The target was a phasin domain-containing protein.

Target sequence: MVTSSQVSGYSTQCTELIRSAQACSSEMSQSIKGMTSYWNEMGQAQFAAECQSWIKAMNEVQRQLSQVQTSLNQYSNQLKQEELAKEREAARQREQEAAARNAAKSSTTVKAK

Starting antibody Fv, numbered sequentially along each chain: VH: QVQLQQSDAELVKPGASVKISCKASGYTFTNFEMHWAKQKPEQGLEWIGYIDPKNGEAKYNEKFKGKATLTADKSSSTAYMQLNSLTSEDSAVYFCKREFSYHWGQGTTLTVSS VL: DIQMTQSPASLSVSVGETVTITCRASENIDFFLAWYQQKQGKSPQLLVYAADYLADGVPSRFSGSGSGTQYSLKINSLQSEDFGSYYCQHTLDHPWTFGGGTRLEIK

Folding the sequences together gives this model.
């Protein structure tokens, strides 16, 4: 059984991957802007189209990673609520046991006077 | 739930400094950059910069270097923006915003008035 | 810095109409563009990221499009809750910059 903390760790990895995907796409876009070379118009247009296609593919990867990250966050929150519920039940049982001990003490208390 | 709760509106005099806070909850604070933006009434938005809470590194729009200082406190999950040497041009609503999301703080109105 | 030129600055339209708002970047931003909606007195809300991806919970009557330096936000069958201000923002590199905004008002 995984813990809320472990699932949160996987969500962190998704965030890092999203950031890397965005950085790669930005570097690709920036590199293309600097080109003023002697490419023929067909070669330049073909290369630019391929780069745009690559950027769109990376945007789709980013979208999918964001969905996974969201699902992992939701699951982590669900696990945390289950952990807290178990802690509350344990605390309530300790209170009930303490109350039972105090009631037993009161019923055996010898009267003063 | 992801929430960004900003500090209350401020009314300050020219020349003073102010520190606006943005308390994050509902996510792991150190996983995301915290960005800041300025909006003058009925005007557009300006990006100020960001703080990376993991390592404390900040990046600024050149326009705001020397005006704004961005910091973060991991232990309280709170990002801060200090604005120095205030003038009437600094009167605006300031927002914090988390990286990769639509989660904005509610805004902090700063009024600089003599 | 990359400048974003947004048009129109304001529109007065009726519920049920279709609206198109445009942004032009001073240089190629290759889909690094977001659209925001801001209601009076509220924080901006993300509508579109990466030029044409709808943010979670955004109605399908909104759509983004464009490439290179030219981008558009389209709102089909306008609803009463759609009135407010709209901003584009490029996110290619720092500094990020916003368009000047479009105020969408009831005719």
């Amino acid at each position: 059984m995984v813990t809320s903390s472990q699932v949160s760790g996987y969500s962190t990895q998704c965030t890092e991957l999203i950031r890397s995907a965005q950085a790669c796409s930005s570097e690709m876009s920036q590199s293309i802007k600097g080109m003023t070379s002697y490419w023929n118009e067909m070669g330049q247009a073909q290369f630019a189209a391929e780069c745009q296609s690559w950027i769109k593919a990376m945007n789709e990867v980013q979208r999918q990673l964001s969905q996974v990250q969201t699902s992992l966050n939701q699951y982590s929150n669900q696990l945390k609520q289950e952990e807290l519920a178990k802690e509350r039940e344990a605390a309530r049982q300790r209170e009930q046991e303490a109350a039972a001990r105090n009631a037993a003490k009161s019923s055996t208390t010898v009267k003063a006077k | 739930q992801v929430q960004l709760q900003q500090s209350d509106a401020e009314l300050v005099k020219p020349g003073a400094s102010v520190k606006i806070s943005c308390k994050a909850s509902g996510y792991t604070f150190t996983n995301f950059e915290m960005h800041w933006a300025k909006q003058k009434p009925e005007q557009g938005l300006e990006w100020i910069g960001y703080i990376d809470p993991k390592n404390g590194e900040a990046k600024y729009n050149e326009k705001f270097k020397g005006k704004a200082t961005l910091t973060a406190d991991k232990s309280s999950s709170t990002a801060y923006m200090q604005l120095n040497s205030l003038t009437s041009e600094d009167s605006a609503v300031y927002f914090c915003k988390r990286e990769f999301s639509y989660h904005w703080g509610q805004g902090t109105t700063l009024t600089v008035s003599s | 810095d990359i400048q974003m030129t947004q048009s129109p600055a304001s529109l007065s339209v009726s519920v049920g109409e279709t609206v198109t708002i445009t942004c032009r970047a001073s240089e190629n931003i290759d889909f690094f563009l977001a659209w925001y909606q801001q209601k009076q007195g509220k924080s901006p809300q993300l509508l579109v990221y990466a030029a044409d991806y709808l943010a979670d919970g955004v109605p399908s009557r909104f759509s983004g499009s464009g490439s290179g330096t030219q981008y558009s936000l389209k709102i089909n069958s306008l609803q009463s809750e759609d009135f407010g201000s709209y901003y584009c923002q490029h996110t290619l590199d720092h500094p990020w910059t916003f368009g000047g905004g479009t105020r969408l008002e009831i005719k």

All structures and binding outcomes here were computed predictions, and experiments might show something different.

The first step, heavy-chain Glu33Gln in CDR-H1, was predicted to bind about as well as the starting design. Both glutamate and glutamine only grazed Arg19 of the target. Removing an acid near an arginine can be costly, but this one formed no salt bridge, which probably explained the indifference. The starting design remained the running best.

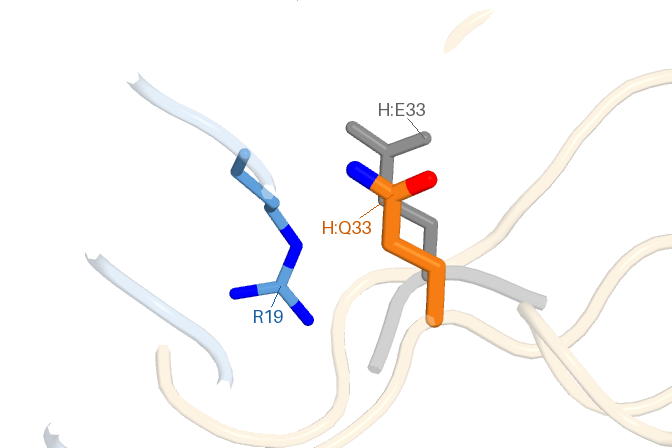
Heavy-chain Glu33Gln beside target Arg19, with the old side chain in gray, the new one in orange and the target's residues in blue. Dashes in these pictures mark polar contacts in a single prediction; some don't hold up in repeat predictions, and the text doesn't count them.

For light-chain Asn28His with Tyr53Lys, predicted binding was far lower. Asn28 in CDR-L1 had made a backbone hydrogen bond to target Lys33, while Tyr53 in CDR-L2 had lain against target Asn59 and Arg63 and hydrogen-bonded to the side chain and backbone of Glu60. The variant could not be placed reliably. Losing the ring and bringing a positive charge near Arg63 may have hurt, though the histidine could also have contributed.

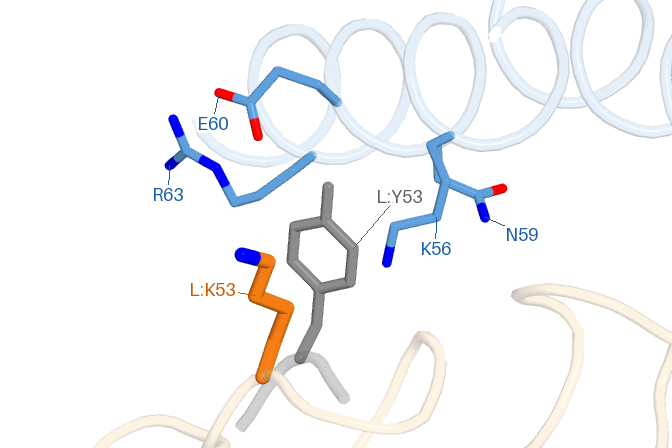
Light-chain Tyr53Lys overlaid on the earlier pose, with target Lys56, Asn59, Glu60 and Arg63.

With light-chain Tyr53Leu alone, the target was expected to be held more weakly. Leucine preserved the packing against target Asn59 and Arg63 but had no hydroxyl to offer Glu60, and those hydrogen bonds disappeared. A new bond elsewhere, from heavy-chain Asn31 to target Ser8, did not compensate. Tyrosine's polar tip therefore seemed to supply something that hydrophobic bulk could not.

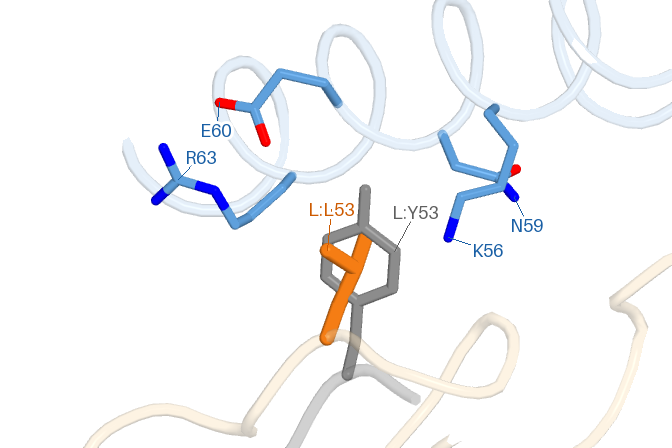
Light-chain Tyr53Leu among target Lys56, Asn59, Glu60 and Arg63.

Swapping in light-chain Tyr49Ala left a far weaker predicted binder. This framework tyrosine had only brushed target Arg63, yet without it no dependable complex emerged. So slight a contact did not explain the loss; perhaps the ring supported neighbouring binding loops in a way that a methyl group could not.

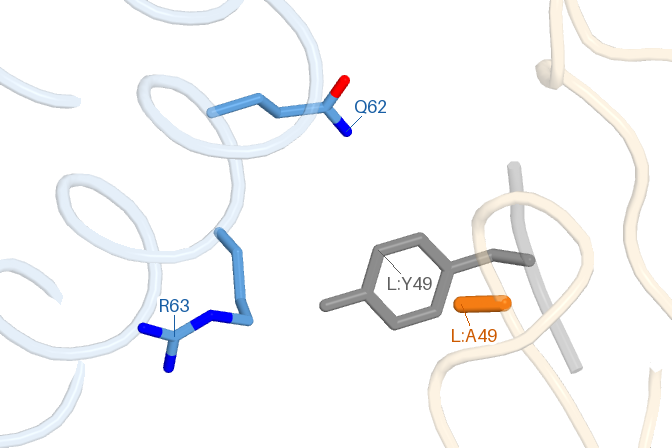
Light-chain Tyr49Ala superimposed on the earlier pose, near target Gln62 and Arg63.

Heavy-chain Gly26Phe with light-chain Tyr49Trp, set against the running best, was computed to bind more strongly. Gly26 in CDR-H1 had made no persistent contact, and phenylalanine just reached target Asn77. At light-chain position 49, tryptophan turned a glancing contact into packing against target Gln62 and Arg63, whose long side chains offered a plausible surface for a broad indole ring. Neither substitution was tested alone, so the credit could not be divided. Both were carried forward in the new running best.

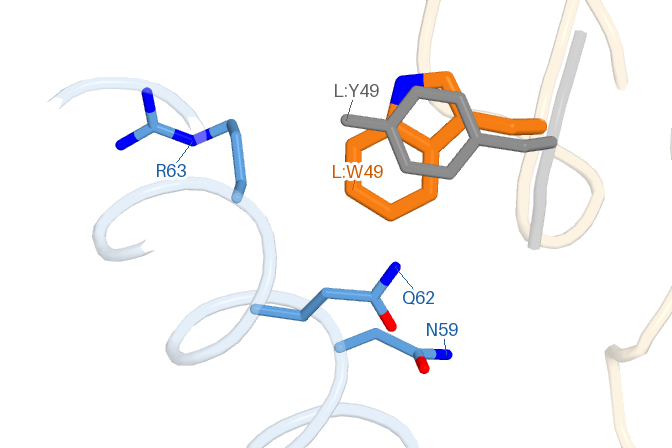
Light-chain Tyr49Trp with target Asn59, Gln62 and Arg63.

For the next step, heavy-chain Asn31Leu with light-chain Asn28Tyr, modelled binding was lower. Leucine kept the packing on target Thr12 and the backbone hydrogen bond to Arg19, but gave up the hydrogen bond to Thr12. Tyrosine replaced a backbone bond to target Lys33 with packing against Ile32 and Lys33. Farther away, heavy-chain Lys54 lost its salt bridge to target Glu16, and light-chain Leu92 its backbone bond to target Ser26. The added packing apparently did not repay these polar losses.

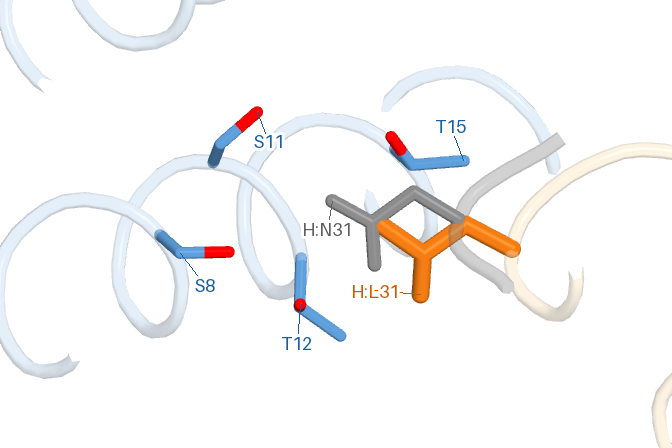
Heavy-chain Asn31Leu facing target Ser8, Ser11, Thr12 and Thr15.

With heavy-chain Phe26Leu, the target was predicted to be held about equally tightly. Where phenylalanine had skimmed target Asn77, the leucine variant made backbone hydrogen bonds to Asn73 and Asn77. Such bonds need no particular side chain, and the result suggested that an aromatic ring was dispensable here. The running best kept Phe26.

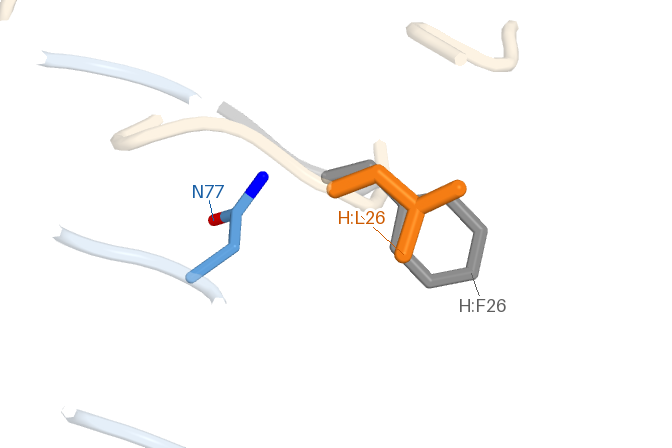
Heavy-chain Phe26Leu next to target Asn77.

Introducing heavy-chain Phe26Ile and Phe100Tyr together gave a weaker predicted binder. Isoleucine, like phenylalanine, made only marginal contact with target Asn77. In CDR-H3, Phe100 had rested on target Ile18 and Arg19, whereas tyrosine retained only Ile18. The added hydroxyl may have shifted the ring on this helix, although a cost from the branched isoleucine could not be excluded.

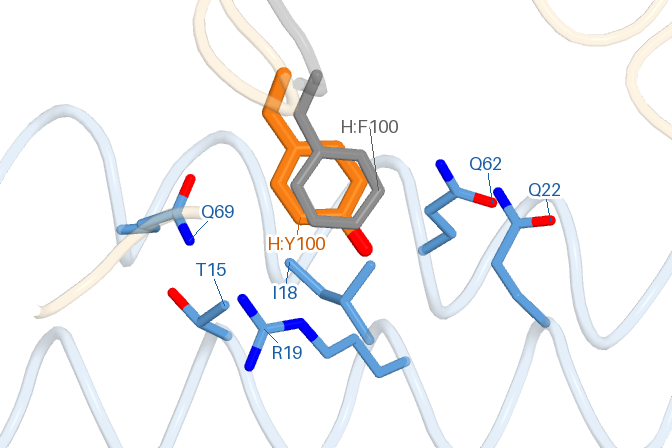
Heavy-chain Phe100Tyr with target Thr15, Ile18, Arg19, Gln22, Gln62 and Gln69.

Light-chain Phe32Val came out far weaker than the running best in predicted binding. The CDR-L1 phenylalanine had covered target Ser25 and Ser26, and the valine variant found no convincing binding position. Small serines leave a shallow patch on a helix where a flat ring can lie, and valine was probably too short to span it.

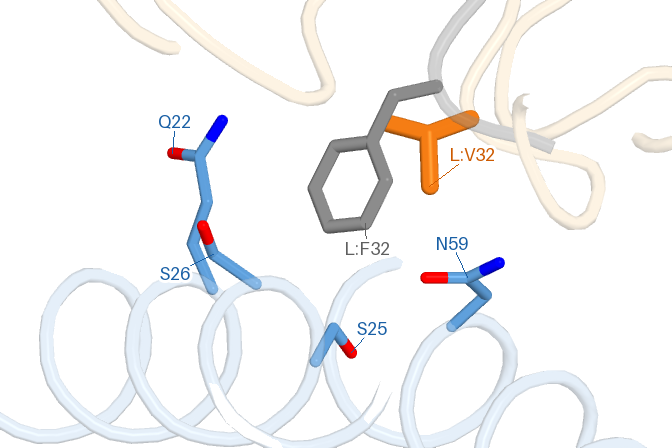
Light-chain Phe32Val near target Gln22, Ser25, Ser26 and Asn59.

For light-chain Phe31Val with Asp93Ala, computed binding fell steeply. Phe31 had packed against target Gln52, Ile55 and Lys56, and Asp93 in CDR-L3 had hydrogen-bonded to target Gln30. The new complex was too uncertain to read. Both side chains had become smaller, so lost packing, a lost hydrogen bond or both could have been responsible.

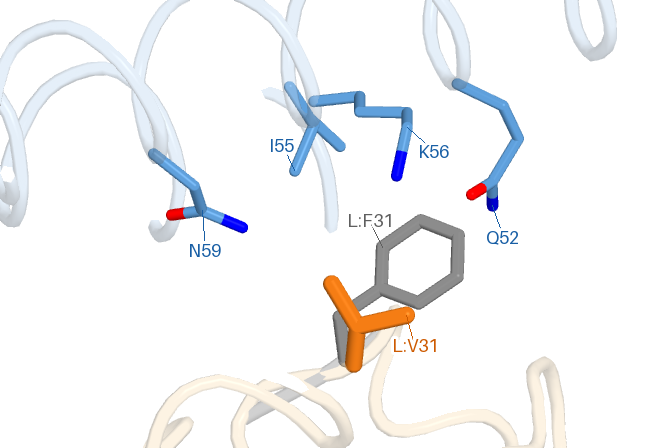
Light-chain Phe31Val beside target Gln52, Ile55, Lys56 and Asn59.

With heavy-chain Asn31Ser, the target was expected to be held more tightly, and this variant became the running best. Serine reproduced asparagine's contacts: a hydrogen bond and packing with target Thr12, and a backbone bond to Arg19. Nearby, heavy-chain Phe32 gained packing on target Thr15, while heavy-chain Thr28 lost its hydrogen bond to target Ser8. A smaller residue that could still hydrogen-bond, as the leucine side chain could not, may have let CDR-H1 settle better against the helix.

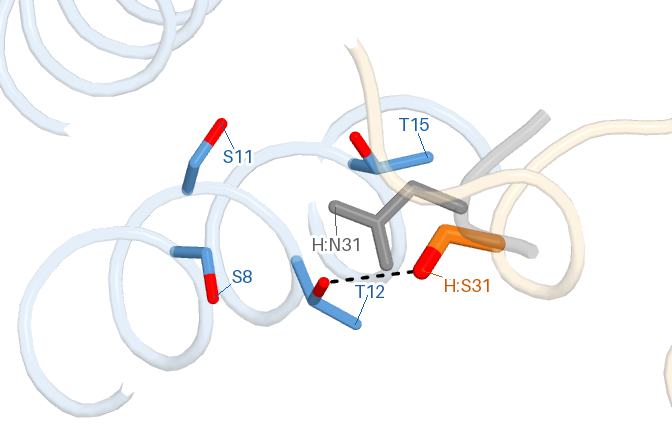
Heavy-chain Asn31Ser facing target Ser8, Ser11, Thr12 and Thr15.

Swapping in heavy-chain Phe32Leu and light-chain Phe31Glu left a much weaker binder in the prediction, with no trustworthy pose. The former removed the ring lying on target Thr15, and the latter the ring against target Gln52, Ile55 and Lys56. Glutamate might in principle have paired with Lys56, but a carboxylate was probably a poor cover for Ile55. The two effects could not be separated.

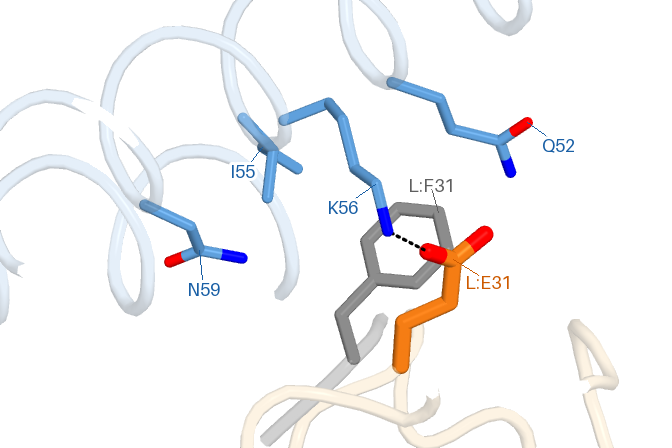
Light-chain Phe31Glu with target Gln52, Ile55, Lys56 and Asn59.

Light-chain Tyr53Asp, compared with the running best, was predicted to bind far more weakly. Aspartate still touched target Arg63, but lost the packing on Asn59 and the hydrogen bonds to Glu60, and put its negative charge close to that glutamate. Repulsion on top of lost contacts plausibly explained why the penalty was larger than it had been for neutral leucine.

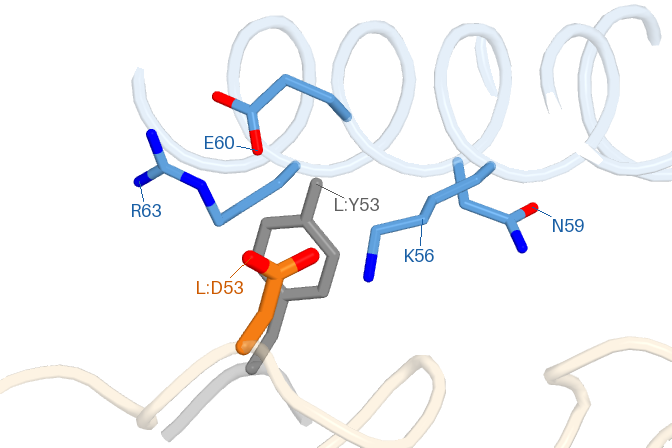
Light-chain Tyr53Asp among target Lys56, Asn59, Glu60 and Arg63.

For light-chain Phe31Trp with Phe32Tyr, modelled binding was much lower. The phenylalanines had fitted against target Gln52, Ile55 and Lys56 and against Ser25 and Ser26, respectively, and their replacements yielded no well-defined complex. Keeping both positions aromatic was thus not enough. At least one site seemed intolerant of extra bulk or polarity.

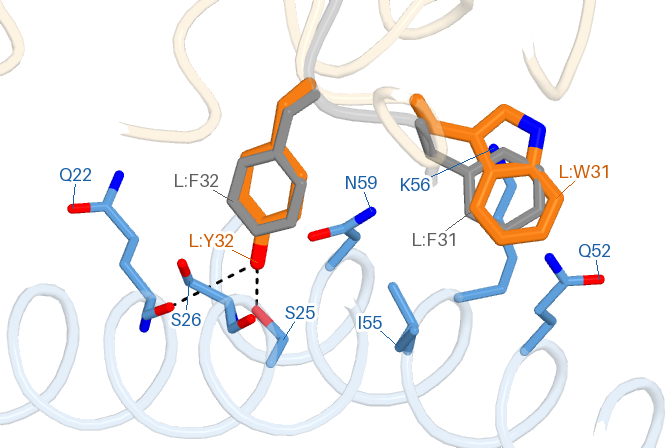
Light-chain Phe31Trp and Phe32Tyr with target Gln22, Ser25, Ser26, Gln52, Ile55, Lys56 and Asn59.

With light-chain Glu27Met and Asp93His, the predicted hold on the target weakened. Methionine lay against target Lys33 where glutamate had formed a salt bridge, and histidine against target Gln30 where aspartate had made a hydrogen bond. Heavy-chain Thr28 regained its bond to target Ser8, but that was not enough. Taken together, the substitutions suggested that simple contact was a poor exchange for polar pairing here.

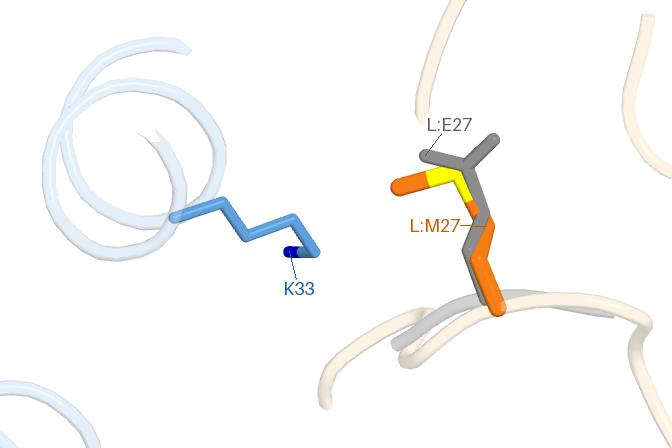
Light-chain Glu27Met next to target Lys33.

Introducing light-chain Asp30Ile and Asp52Ser produced a far weaker computed binder, whose placement was unresolved. Asp30 had hydrogen-bonded to target Ser29 and packed against Ser29 and Ile55, while Asp52 had formed a salt bridge with target Lys56. The isoleucine side chain could not supply that hydrogen bond, nor serine the charge, and either loss may have mattered.

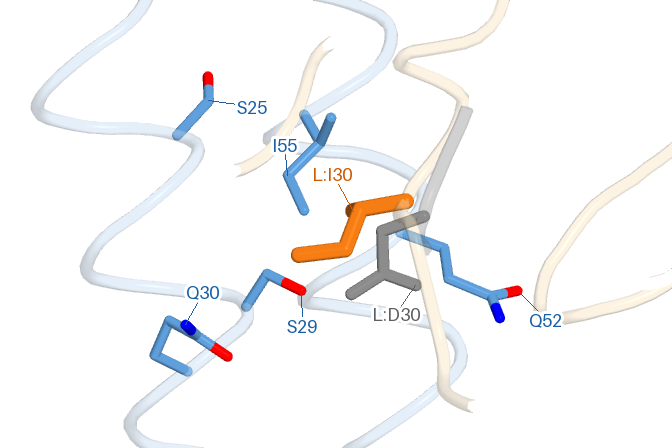
Light-chain Asp30Ile overlaid on the earlier pose, with target Ser25, Ser29, Gln30, Gln52 and Ile55.

Heavy-chain Glu99Trp with light-chain Leu92His was predicted to bind far more weakly than the running best. Glu99 in CDR-H3 had formed a salt bridge with target Arg19, and Leu92 in CDR-L3 had met target Ser26 through packing and a backbone hydrogen bond. No new contacts could be assigned with confidence. Replacing the arginine's charge partner with a bulky ring was a plausible cause, but so was disturbing the fit at Ser26.

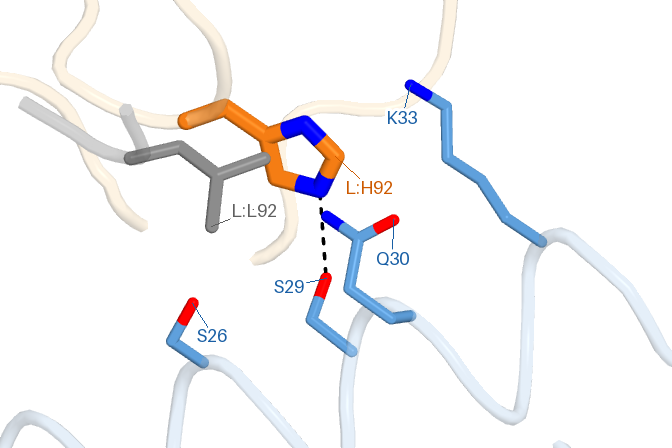
Light-chain Leu92His near target Ser26, Ser29, Gln30 and Lys33.

The best design overall carried heavy-chain Gly26Phe and Asn31Ser and light-chain Tyr49Trp. It was predicted to bind far better than the starting design, with moderate confidence in the modelled interface.

Final sequence: VH: QVQLQQSDAELVKPGASVKISCKASFYTFTSFEMHWAKQKPEQGLEWIGYIDPKNGEAKYNEKFKGKATLTADKSSSTAYMQLNSLTSEDSAVYFCKREFSYHWGQGTTLTVSS VL: DIQMTQSPASLSVSVGETVTITCRASENIDFFLAWYQQKQGKSPQLLVWAADYLADGVPSRFSGSGSGTQYSLKINSLQSEDFGSYYCQHTLDHPWTFGGGTRLEIK

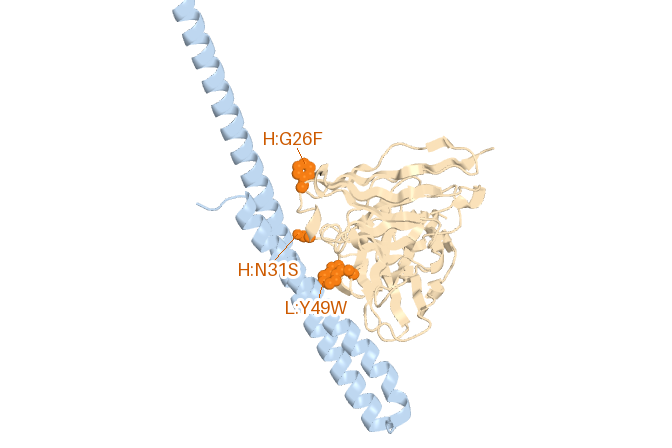
The whole final complex, with the target in pale blue, the binder in pale orange and the side chains that differ from the start as orange spheres.

The predictions favored a binder that laid aromatic rings against the target's helices and matched the polar residues around them. On the light chain, that meant Phe31 against target Gln52, Ile55 and Lys56, Phe32 over target Ser25 and Ser26, and Tyr53 combining packing with hydrogen bonds to target Glu60. Light-chain position 49 appeared to need a large ring, with tryptophan reaching target Gln62 and Arg63. On the heavy chain, the favored design had a small polar serine at position 31 beside target Thr12, Phe32 on target Thr15, and Phe100 on the patch around target Ile18 and Arg19. Heavy-chain position 26 accepted phenylalanine or leucine.

The favored design also kept its salt bridges: heavy-chain Lys54 and Glu99 with target Glu16 and Arg19, and light-chain Glu27 and Asp52 with target Lys33 and Lys56. Light-chain Asp30 and Asp93 supplied hydrogen bonds to target Ser29 and Gln30, although none of these charged residues was tested alone. The predictions argued most directly against shrinking the rings at light-chain positions 32 and 49, and against replacing light-chain Tyr53, especially with an acid. Paired substitutions further discouraged enlarging the well-packed phenylalanines or trading polar partners for hydrophobic bulk.